# Interface replacements in a minibinder against a DUF2237 protein

A lone tryptophan, set in a strand, stands out in a site built mostly from loops. The site belongs to the target, a DUF2237 domain-containing protein from Pseudomonadota, and the binder is a helical minibinder of 63 residues. Every structure here is predicted, and every binding outcome is inferred from those structures rather than measured.

Target sequence: MCYEKNALNVLETKLQPCSINPLTGFYRDGYCKTFNNDVGQHIICSEMNQAFLDFSKTRGNDLITAVPEYNFRGLTPGDRWCLCADRWIEAFNNNIAPTVVLESTNIKMLEKIDFNTLKKFGIEFQNLN

Starting binder: LTPEDRRLIAEYVDRIKAAKPSDWIPIMAEFLRLSDDVEAMRRFVASMPPEAQRAFRHFNYGH

Here is the predicted structure of the unmutated complex.
Amino acid sequence: MCYEKNALNVLETKLQPCSINPLTGFYRDGYCKTFNNDVGQHIICSEMNQAFLDFSKTRGNDLITAVPEYNFRGLTPGDRWCLCADRWIEAFNNNIAPTVVLESTNIKMLEKIDFNTLKKFGIEFQNLN
Amino acid sequence: LTPEDRRLIAEYVDRIKAAKPSDWIPIMAEFLRLSDDVEAMRRFVASMPPEAQRAFRHFNYGH
């Protein structure tokens, strides 16, 4: 067993599951865990909205279209998914980044974006106002 | 590659070839949990049928 054990989230607590339905994660275990073979670093638990899904499709990351032969139903608004870090950063740079579940986002995401910036997208903090 | 990686690749390629497409992603995920070596992953993908290679790239690189 080579994938990440005892993973922490960006809040420095135990990494929580991102989604079991749809079953997400590079290792298809519901967690945004990563290790050496996860080249894309599927580390940021993002909650889908239609604007992001449409944007991502135009950038070559079609998360909408069902692929029934592979049991992929496509994602819809409200679904949670472990995105590749660079896909989220691209959306951020285009002002279209989706909400993030910070408890389910791997601490390694802080290698790509500072916490104070990422926190602004966290579902955990957006609901306080 | 270690002899264990070569054995693992052969086993999982055989499983991919015997499986229906809807079972490919779970089988691929099992391999990825057992071997962290990037070269082993690349050889695993290169050894599967072309349609399975496309499935791997579609679901494991860009999402």

The binder's helix 2 lies against target Phe26, Tyr27 and Arg28, and the loop after it meets target Asn36 and Asn37. Helix 4 faces target Val67, Tyr70 and Phe72, while the tail reaches the tryptophan, Trp81. Each mutant is made from the best design so far and compared with it. Replacements come in groups, so explanations for any single one are tentative.

## Leu32 to Phe, Arg33 to Asp

In binder helix 2, Leu32 rests on target Phe26 and Tyr27. Its neighbour Arg33 lies against target Tyr3 and Tyr27 and hydrogen-bonds to the backbones of Cys2 and Tyr27. Under these replacements, predicted binding is far worse.

The mutant cannot be placed reliably on the target. A rigid ring may crowd position 32, or the short, acidic Asp may be a poor substitute for Arg.

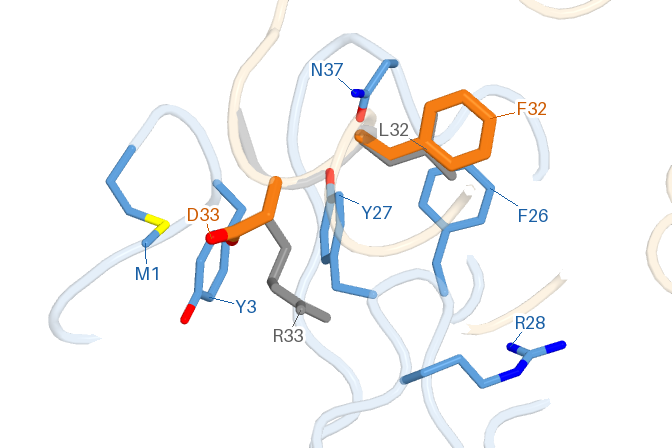
Leu32 to Phe and Arg33 to Asp, laid onto the earlier design's pose, with old side chains gray, new ones orange, and target residues including Tyr3, Phe26 and Tyr27 blue. Only one of the repeated predictions is pictured each time, with dashes for its possible hydrogen bonds; the text follows the consensus of the predictions, so the two can differ.

## Phe59 to Tyr, Asn60 to Gln, Tyr61 to Trp

At the end of binder helix 4, Phe59 contacts target Val67, Tyr70 and Phe72, and its backbone bonds to Arg28. Binder Asn60 and the tail's Tyr61 only graze the target. The predicted annotation for this trio is affinity-enhancing, and all three are carried forward.

Tyr59 sits against target Phe26 and Arg28 and hydrogen-bonds to the Phe26 backbone, presumably through its added hydroxyl. Gln60 reaches target Val39 and makes a backbone bond to His42, while Trp61 covers target Val39 and Gly40. These gains seem to outweigh binder His63 leaving target Leu63 and Cys84.

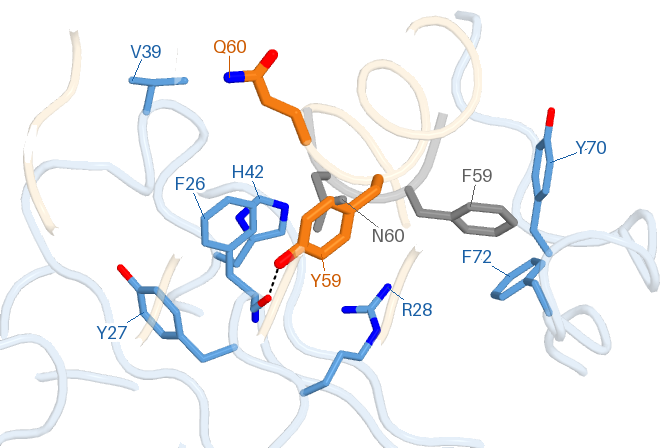
Phe59 to Tyr and Asn60 to Gln, with target Phe26, Arg28, Val39 and His42.

## Tyr59 to Gln, Trp61 to Asp

Binder Tyr59 lies on target Phe26 and Arg28, and Trp61 on target Val39 and Gly40. Replacing both probably impairs binding, according to the prediction, so the aromatics stay.

Gln59 keeps the bond to target Phe26 but loses Arg28, and Asp61 makes only glancing contact. The hydrogen bond apparently cannot make up for the lost ring surfaces.

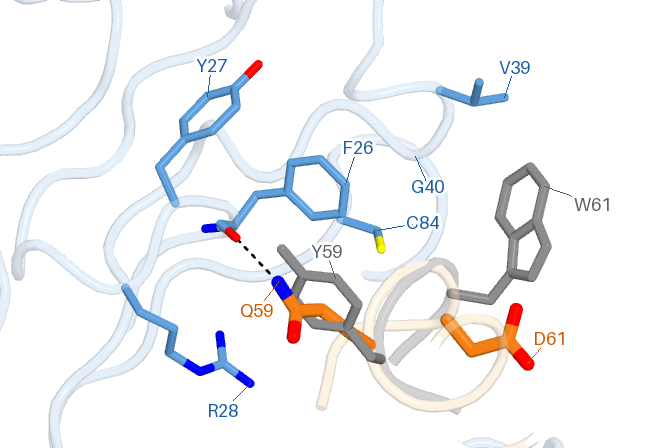
Tyr59 to Gln and Trp61 to Asp, with target Phe26, Arg28, Val39 and Gly40.

## Ser22 to Ala, Met41 to Tyr, Gly62 to Glu

Ser22 in binder helix 2 bonds backbone to backbone with target Glu69, and Met41 in helix 3 touches target Asn37. The tail's Gly62 skims target Asn61, Leu63 and Trp81. With these replacements, modelled binding is much worse.

Ala22 keeps the backbone bond and Tyr41 moves onto target Val39. Glu62 finds no firm partner, and binder His63 loses its backbone bond to target Arg28. A charged side chain may disturb the tail, though the bulky Tyr41 could also contribute.

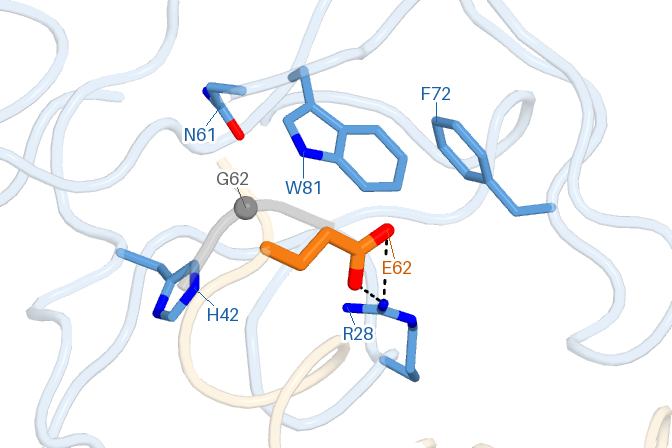
Gly62 to Glu, with target Arg28, His42, Asn61 and Trp81.

## Leu32 to Ala, His58 to Phe

Binder Leu32 touches target Phe26, Tyr27 and Asn37, while His58 in helix 4 has no consistent partner. The computed annotation is strongly affinity-enhancing, and this mutant becomes the best design so far.

Phe58 covers target Val67, Tyr70 and Phe72, the hydrophobic patch that binder Phe59 originally occupied. Ala32 still reaches both target rings, and binder Gly62 gains backbone bonds to target His42 and Trp81. Burying the patch and easing the fit at position 32 may both help.

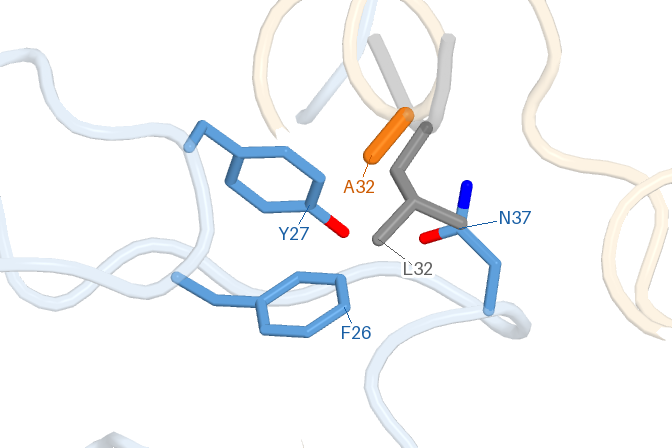
Leu32 to Ala, with target Phe26, Tyr27 and Asn37.

## Ala32 to Leu, Tyr59 to Phe

Binder Ala32 rests on target Phe26 and Tyr27, and Tyr59 contacts target Phe26 and Arg28. This pair is expected to impair binding severely and is set aside.

Leu32 presses against target Asn37 again. Phe59 retains target Arg28 but loses both the packing and the hydrogen bond with Phe26. The missing hydroxyl, the extra bulk at 32, or both could be responsible.

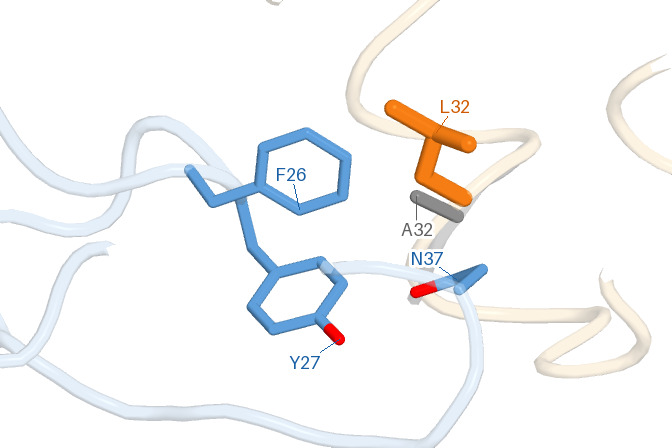
Ala32 to Leu, with target Phe26, Tyr27 and Asn37.

## Pro26 to Glu, Ala29 to Leu, Val38 to Ile

In binder helix 2, Pro26 brushes target Asn71 and Ala29 sits against target Tyr27 and Arg28. Val38 in helix 3 touches target Asn36. Under these replacements, computed binding is far worse.

No dependable bound arrangement emerges, so contacts cannot explain the drop. One possibility is that Leu29 is too large for the space where the helix meets the target.

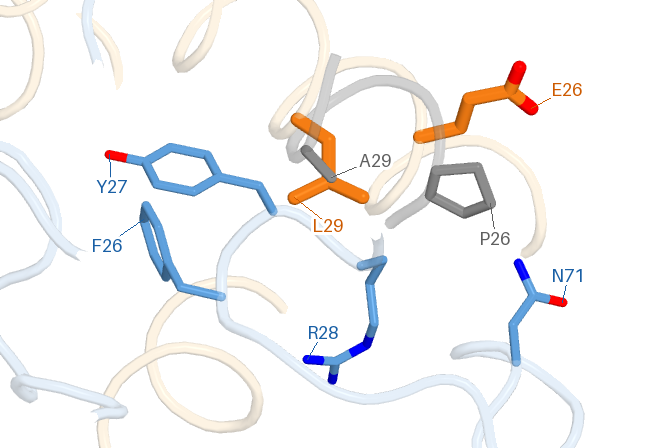
Ala29 to Leu and Pro26 to Glu, with target Tyr27, Arg28 and Asn71.

## Ile25 to Pro, Glu51 to Ser

Ile25 in binder helix 2 leans on target Tyr70, which Glu51 in helix 4 scarcely reaches. The predicted annotation is strongly affinity-reducing.

Both new residues keep the old contacts, which leaves the result unexplained at the interface. Proline lacks a backbone amide hydrogen, and placing one beside binder Pro26 may distort the helix.

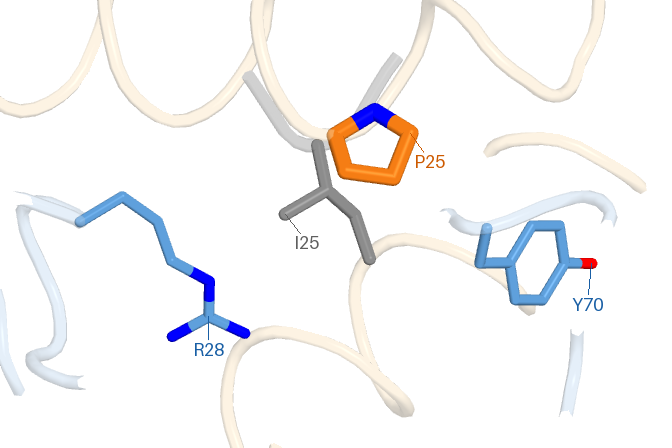
Ile25 to Pro, with target Arg28 and Tyr70.

## Ala32 to Lys, Arg54 to Met

Binder Ala32 faces target Phe26 and Tyr27, and Arg54 in helix 4 grazes target Tyr70. The prediction is that these replacements greatly impair binding.

The mutant's position on the target is too uncertain to read contacts from. A long, charged Lys plausibly fits poorly where a methyl group sat, although Met54 cannot be cleared.

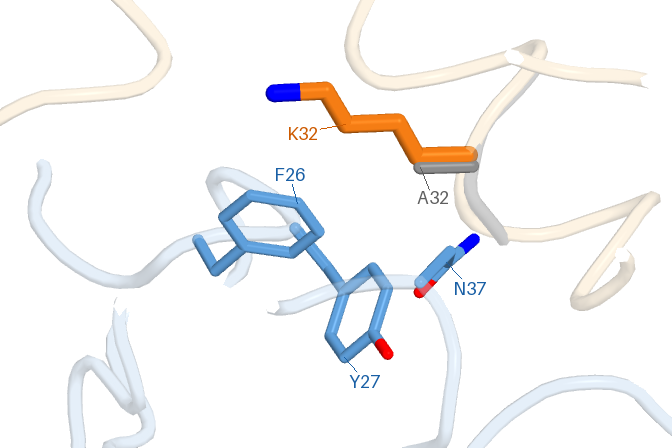
Ala32 to Lys, with target Phe26, Tyr27 and Asn37.

## Ala32 to Asn, Phe58 to Lys

Binder Ala32 meets the same two target rings, while Phe58 covers target Val67, Tyr70 and Phe72. With this pair, predicted binding is much worse.

Asn32 keeps the old contacts and adds packing against target Asn37. Lys58 only skims target Tyr70, and binder Gly62 loses its backbone bonds. Uncovering the hydrophobic patch is a likely cost, perhaps compounded by a polar group at 32.

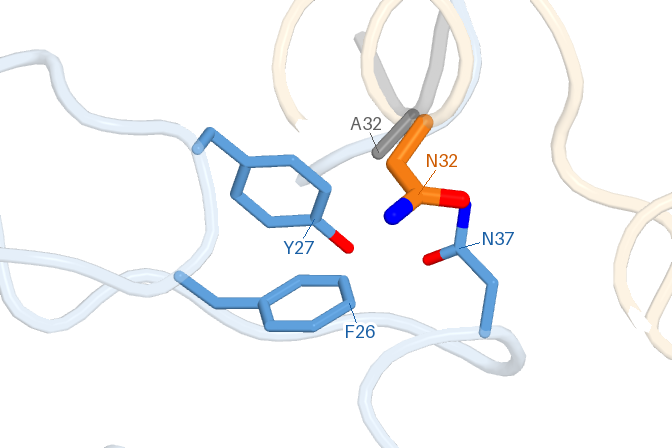
Ala32 to Asn, with target Phe26, Tyr27 and Asn37.

## Tyr59 to Phe, Gly62 to Asn

Binder Tyr59 hydrogen-bonds to the backbone of target Phe26, and the Gly62 backbone bonds to target His42 and Trp81. The modelled annotation is strongly affinity-reducing.

Phe59 still lies on target Phe26 and Arg28, but all those hydrogen bonds disappear, and binder Trp61 leaves target Val39 and Gly40. The hydroxyl may anchor the helix end, while glycine may permit a tail shape that Asn disfavors.

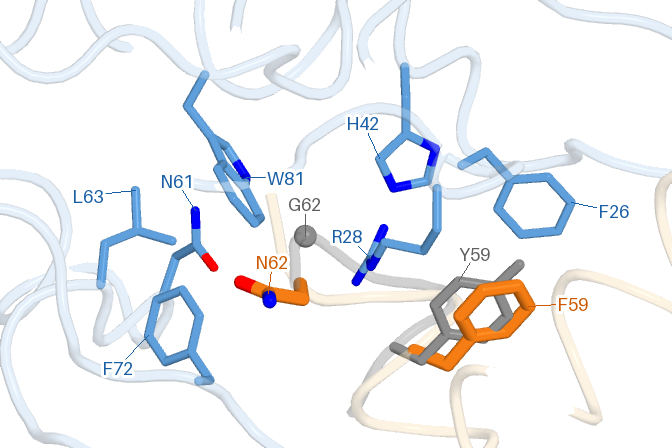
Gly62 to Asn and Tyr59 to Phe, with target Phe26, Arg28, His42 and Trp81.

## Ala32 to Val, Ser35 to Asn

Binder Ala32 touches target Phe26 and Tyr27, and both it and Ser35, in the following loop, bond through their backbones to target Asn37. These replacements are predicted to improve binding, and both are carried forward.

Val32 and Asn35 keep the same partners. Binder Asp36 gains packing and a hydrogen bond with target Asn36, while binder Ala29 loses target Tyr27. Valine may fill the space more snugly than alanine without leucine's reach, and Asn35 may help position the loop.

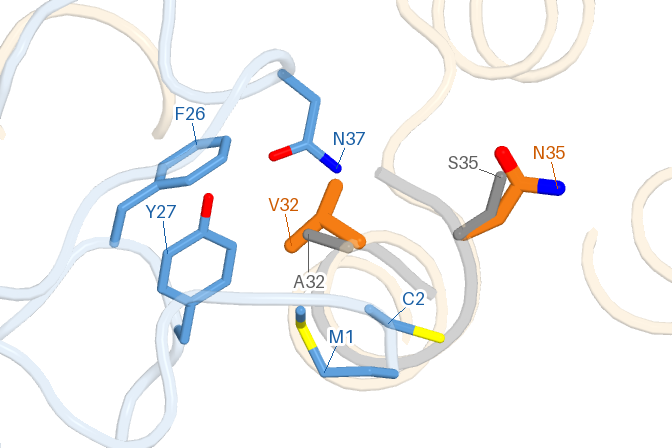
Ala32 to Val and Ser35 to Asn, with target Cys2, Phe26, Tyr27 and Asn37.

## Val32 to Gly, Gln60 to Glu, Gly62 to His

Binder Val32 rests on target Phe26 and Tyr27, Gln60 engages target Val39 and His42, and Gly62 bonds to target His42 and Trp81. Under this trio, computed binding is far worse.

Glu60 keeps its contacts, but Gly32 loses both rings and His62 loses the backbone bonds. Binder His63 also gives up its bonds to target Arg28 and Asp62. A gap at 32 and a displaced tail are both plausible causes.

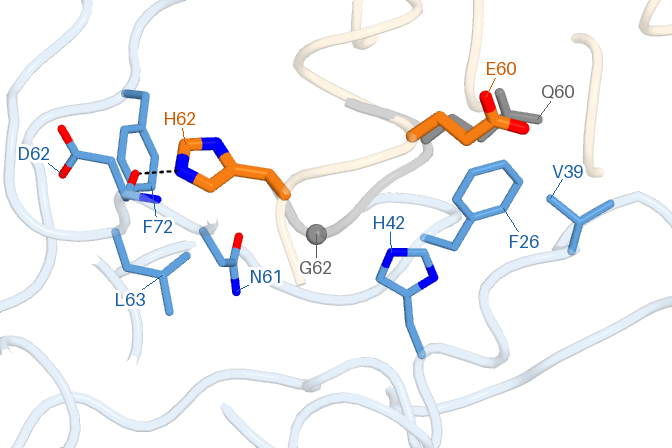
Gly62 to His and Gln60 to Glu, with target Val39, His42, Asn61 and Asp62.

## Pro26 to Thr, Asp36 to Leu

Binder Pro26 is just within reach of target Asn71. The loop residue Asp36 lies against target Cys2, Phe35 and Asn36 and hydrogen-bonds to Asn36 and Asn37. The predicted annotation is affinity-reducing.

Thr26 has no stable contact, and Leu36 merely brushes target Asn37. Binder Asn35 trades its bond to that residue for contacts with target Cys2 and Tyr3. The loop probably shifts because leucine's side chain cannot hydrogen-bond.

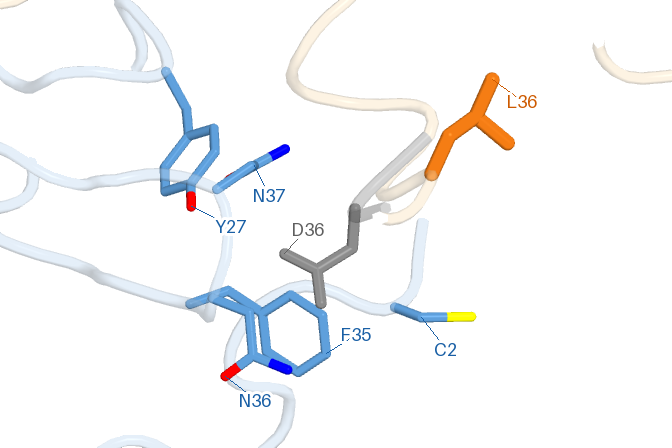
Asp36 to Leu, with target Cys2, Phe35, Asn36 and Asn37.

## Arg33 to Gly, Asp36 to Tyr

Binder Arg33 lies along target Tyr3 and Tyr27, and Asp36 bonds to target Asn36 and Asn37. This pair probably makes little difference to modelled binding, and the best design so far is retained.

Gly33 nearly loses touch with the target. Tyr36 forms none of the old hydrogen bonds but settles against target Tyr27, Phe35 and Asn37. Its aromatic packing may offset the losses at both positions.

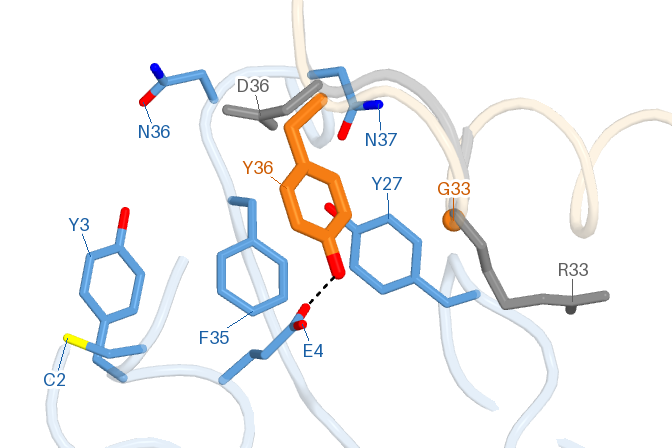
Asp36 to Tyr and Arg33 to Gly, with target Tyr3, Tyr27, Phe35 and Asn37.

## Val32 to Ala, His63 to Ser

Binder Val32 contacts target Phe26 and Tyr27. The terminal His63 touches target Phe72 and hydrogen-bonds to Arg28 and the Asp62 backbone. With these replacements, predicted binding is much worse, and neither is kept.

Ala32 has the same partners as Val. Ser63 loses the histidine's contacts and rests on target Trp81, and binder Gly62 loses its bond to target His42. Since an earlier best design carries Ala32, the loosened tail seems the likelier main cause, though the two are not separated.

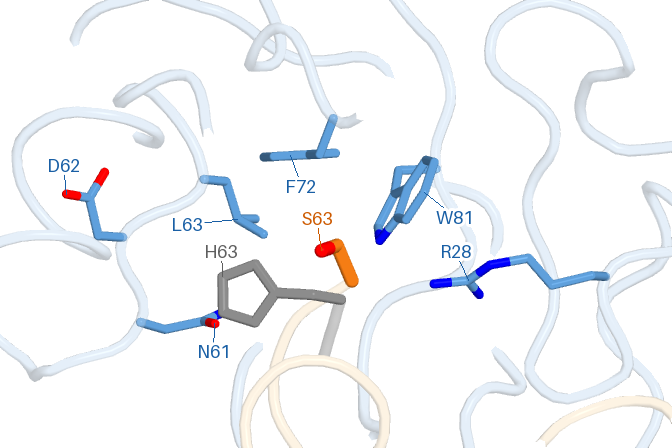
His63 to Ser, with target Arg28, Asp62, Phe72 and Trp81.

## The resulting design

The best design overall is the mutant that introduces Val32 and Asn35. Relative to the start, it carries Leu32 to Val, Ser35 to Asn, His58 to Phe, Phe59 to Tyr, Asn60 to Gln and Tyr61 to Trp. Its interface is confidently modelled, and its predicted binding is far better than the starting binder's.

Final binder: LTPEDRRLIAEYVDRIKAAKPSDWIPIMAEFVRLNDDVEAMRRFVASMPPEAQRAFRFYQWGH

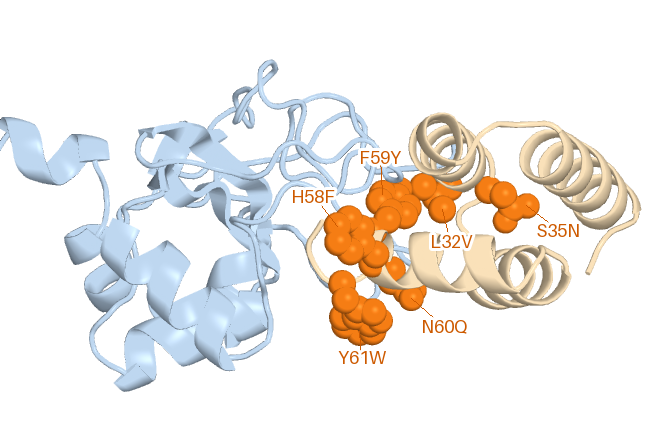
The whole final complex, with the target pale blue, the binder pale orange, and side chains that differ from the start as orange spheres.

## What this target wants from a binder

Around the end of binder helix 4, the predictions favor aromatic residues with distinct jobs. Phe58 covers target Val67, Tyr70 and Phe72, Tyr59 combines ring packing with a hydrogen bond to target Phe26, and Trp61 joins Gln60 over target Val39. The favored tail ends in Gly62, whose backbone reaches target His42 and Trp81, and His63, which engages target Arg28, Asp62 and Phe72.

On helix 2, they favor compact nonpolar side chains: Ala29 against target Arg28, and Val32 against target Phe26 and Tyr27. In the following loop, Asn35 and Asp36 supply hydrogen bonds to target Asn36 and Asn37, although Tyr36 paired with Gly33 does about as well as Asp36 with Arg33.

The predictions disfavor designs with bulky, polar or absent side chains at binder position 32, proline at 25, or leucine at 29 or 36. They also argue against charged residues at 58 or 61, losing the ring or hydroxyl at 59, adding a side chain at 62, and shortening His63 to Ser. Each preference rests on replacements made in combination.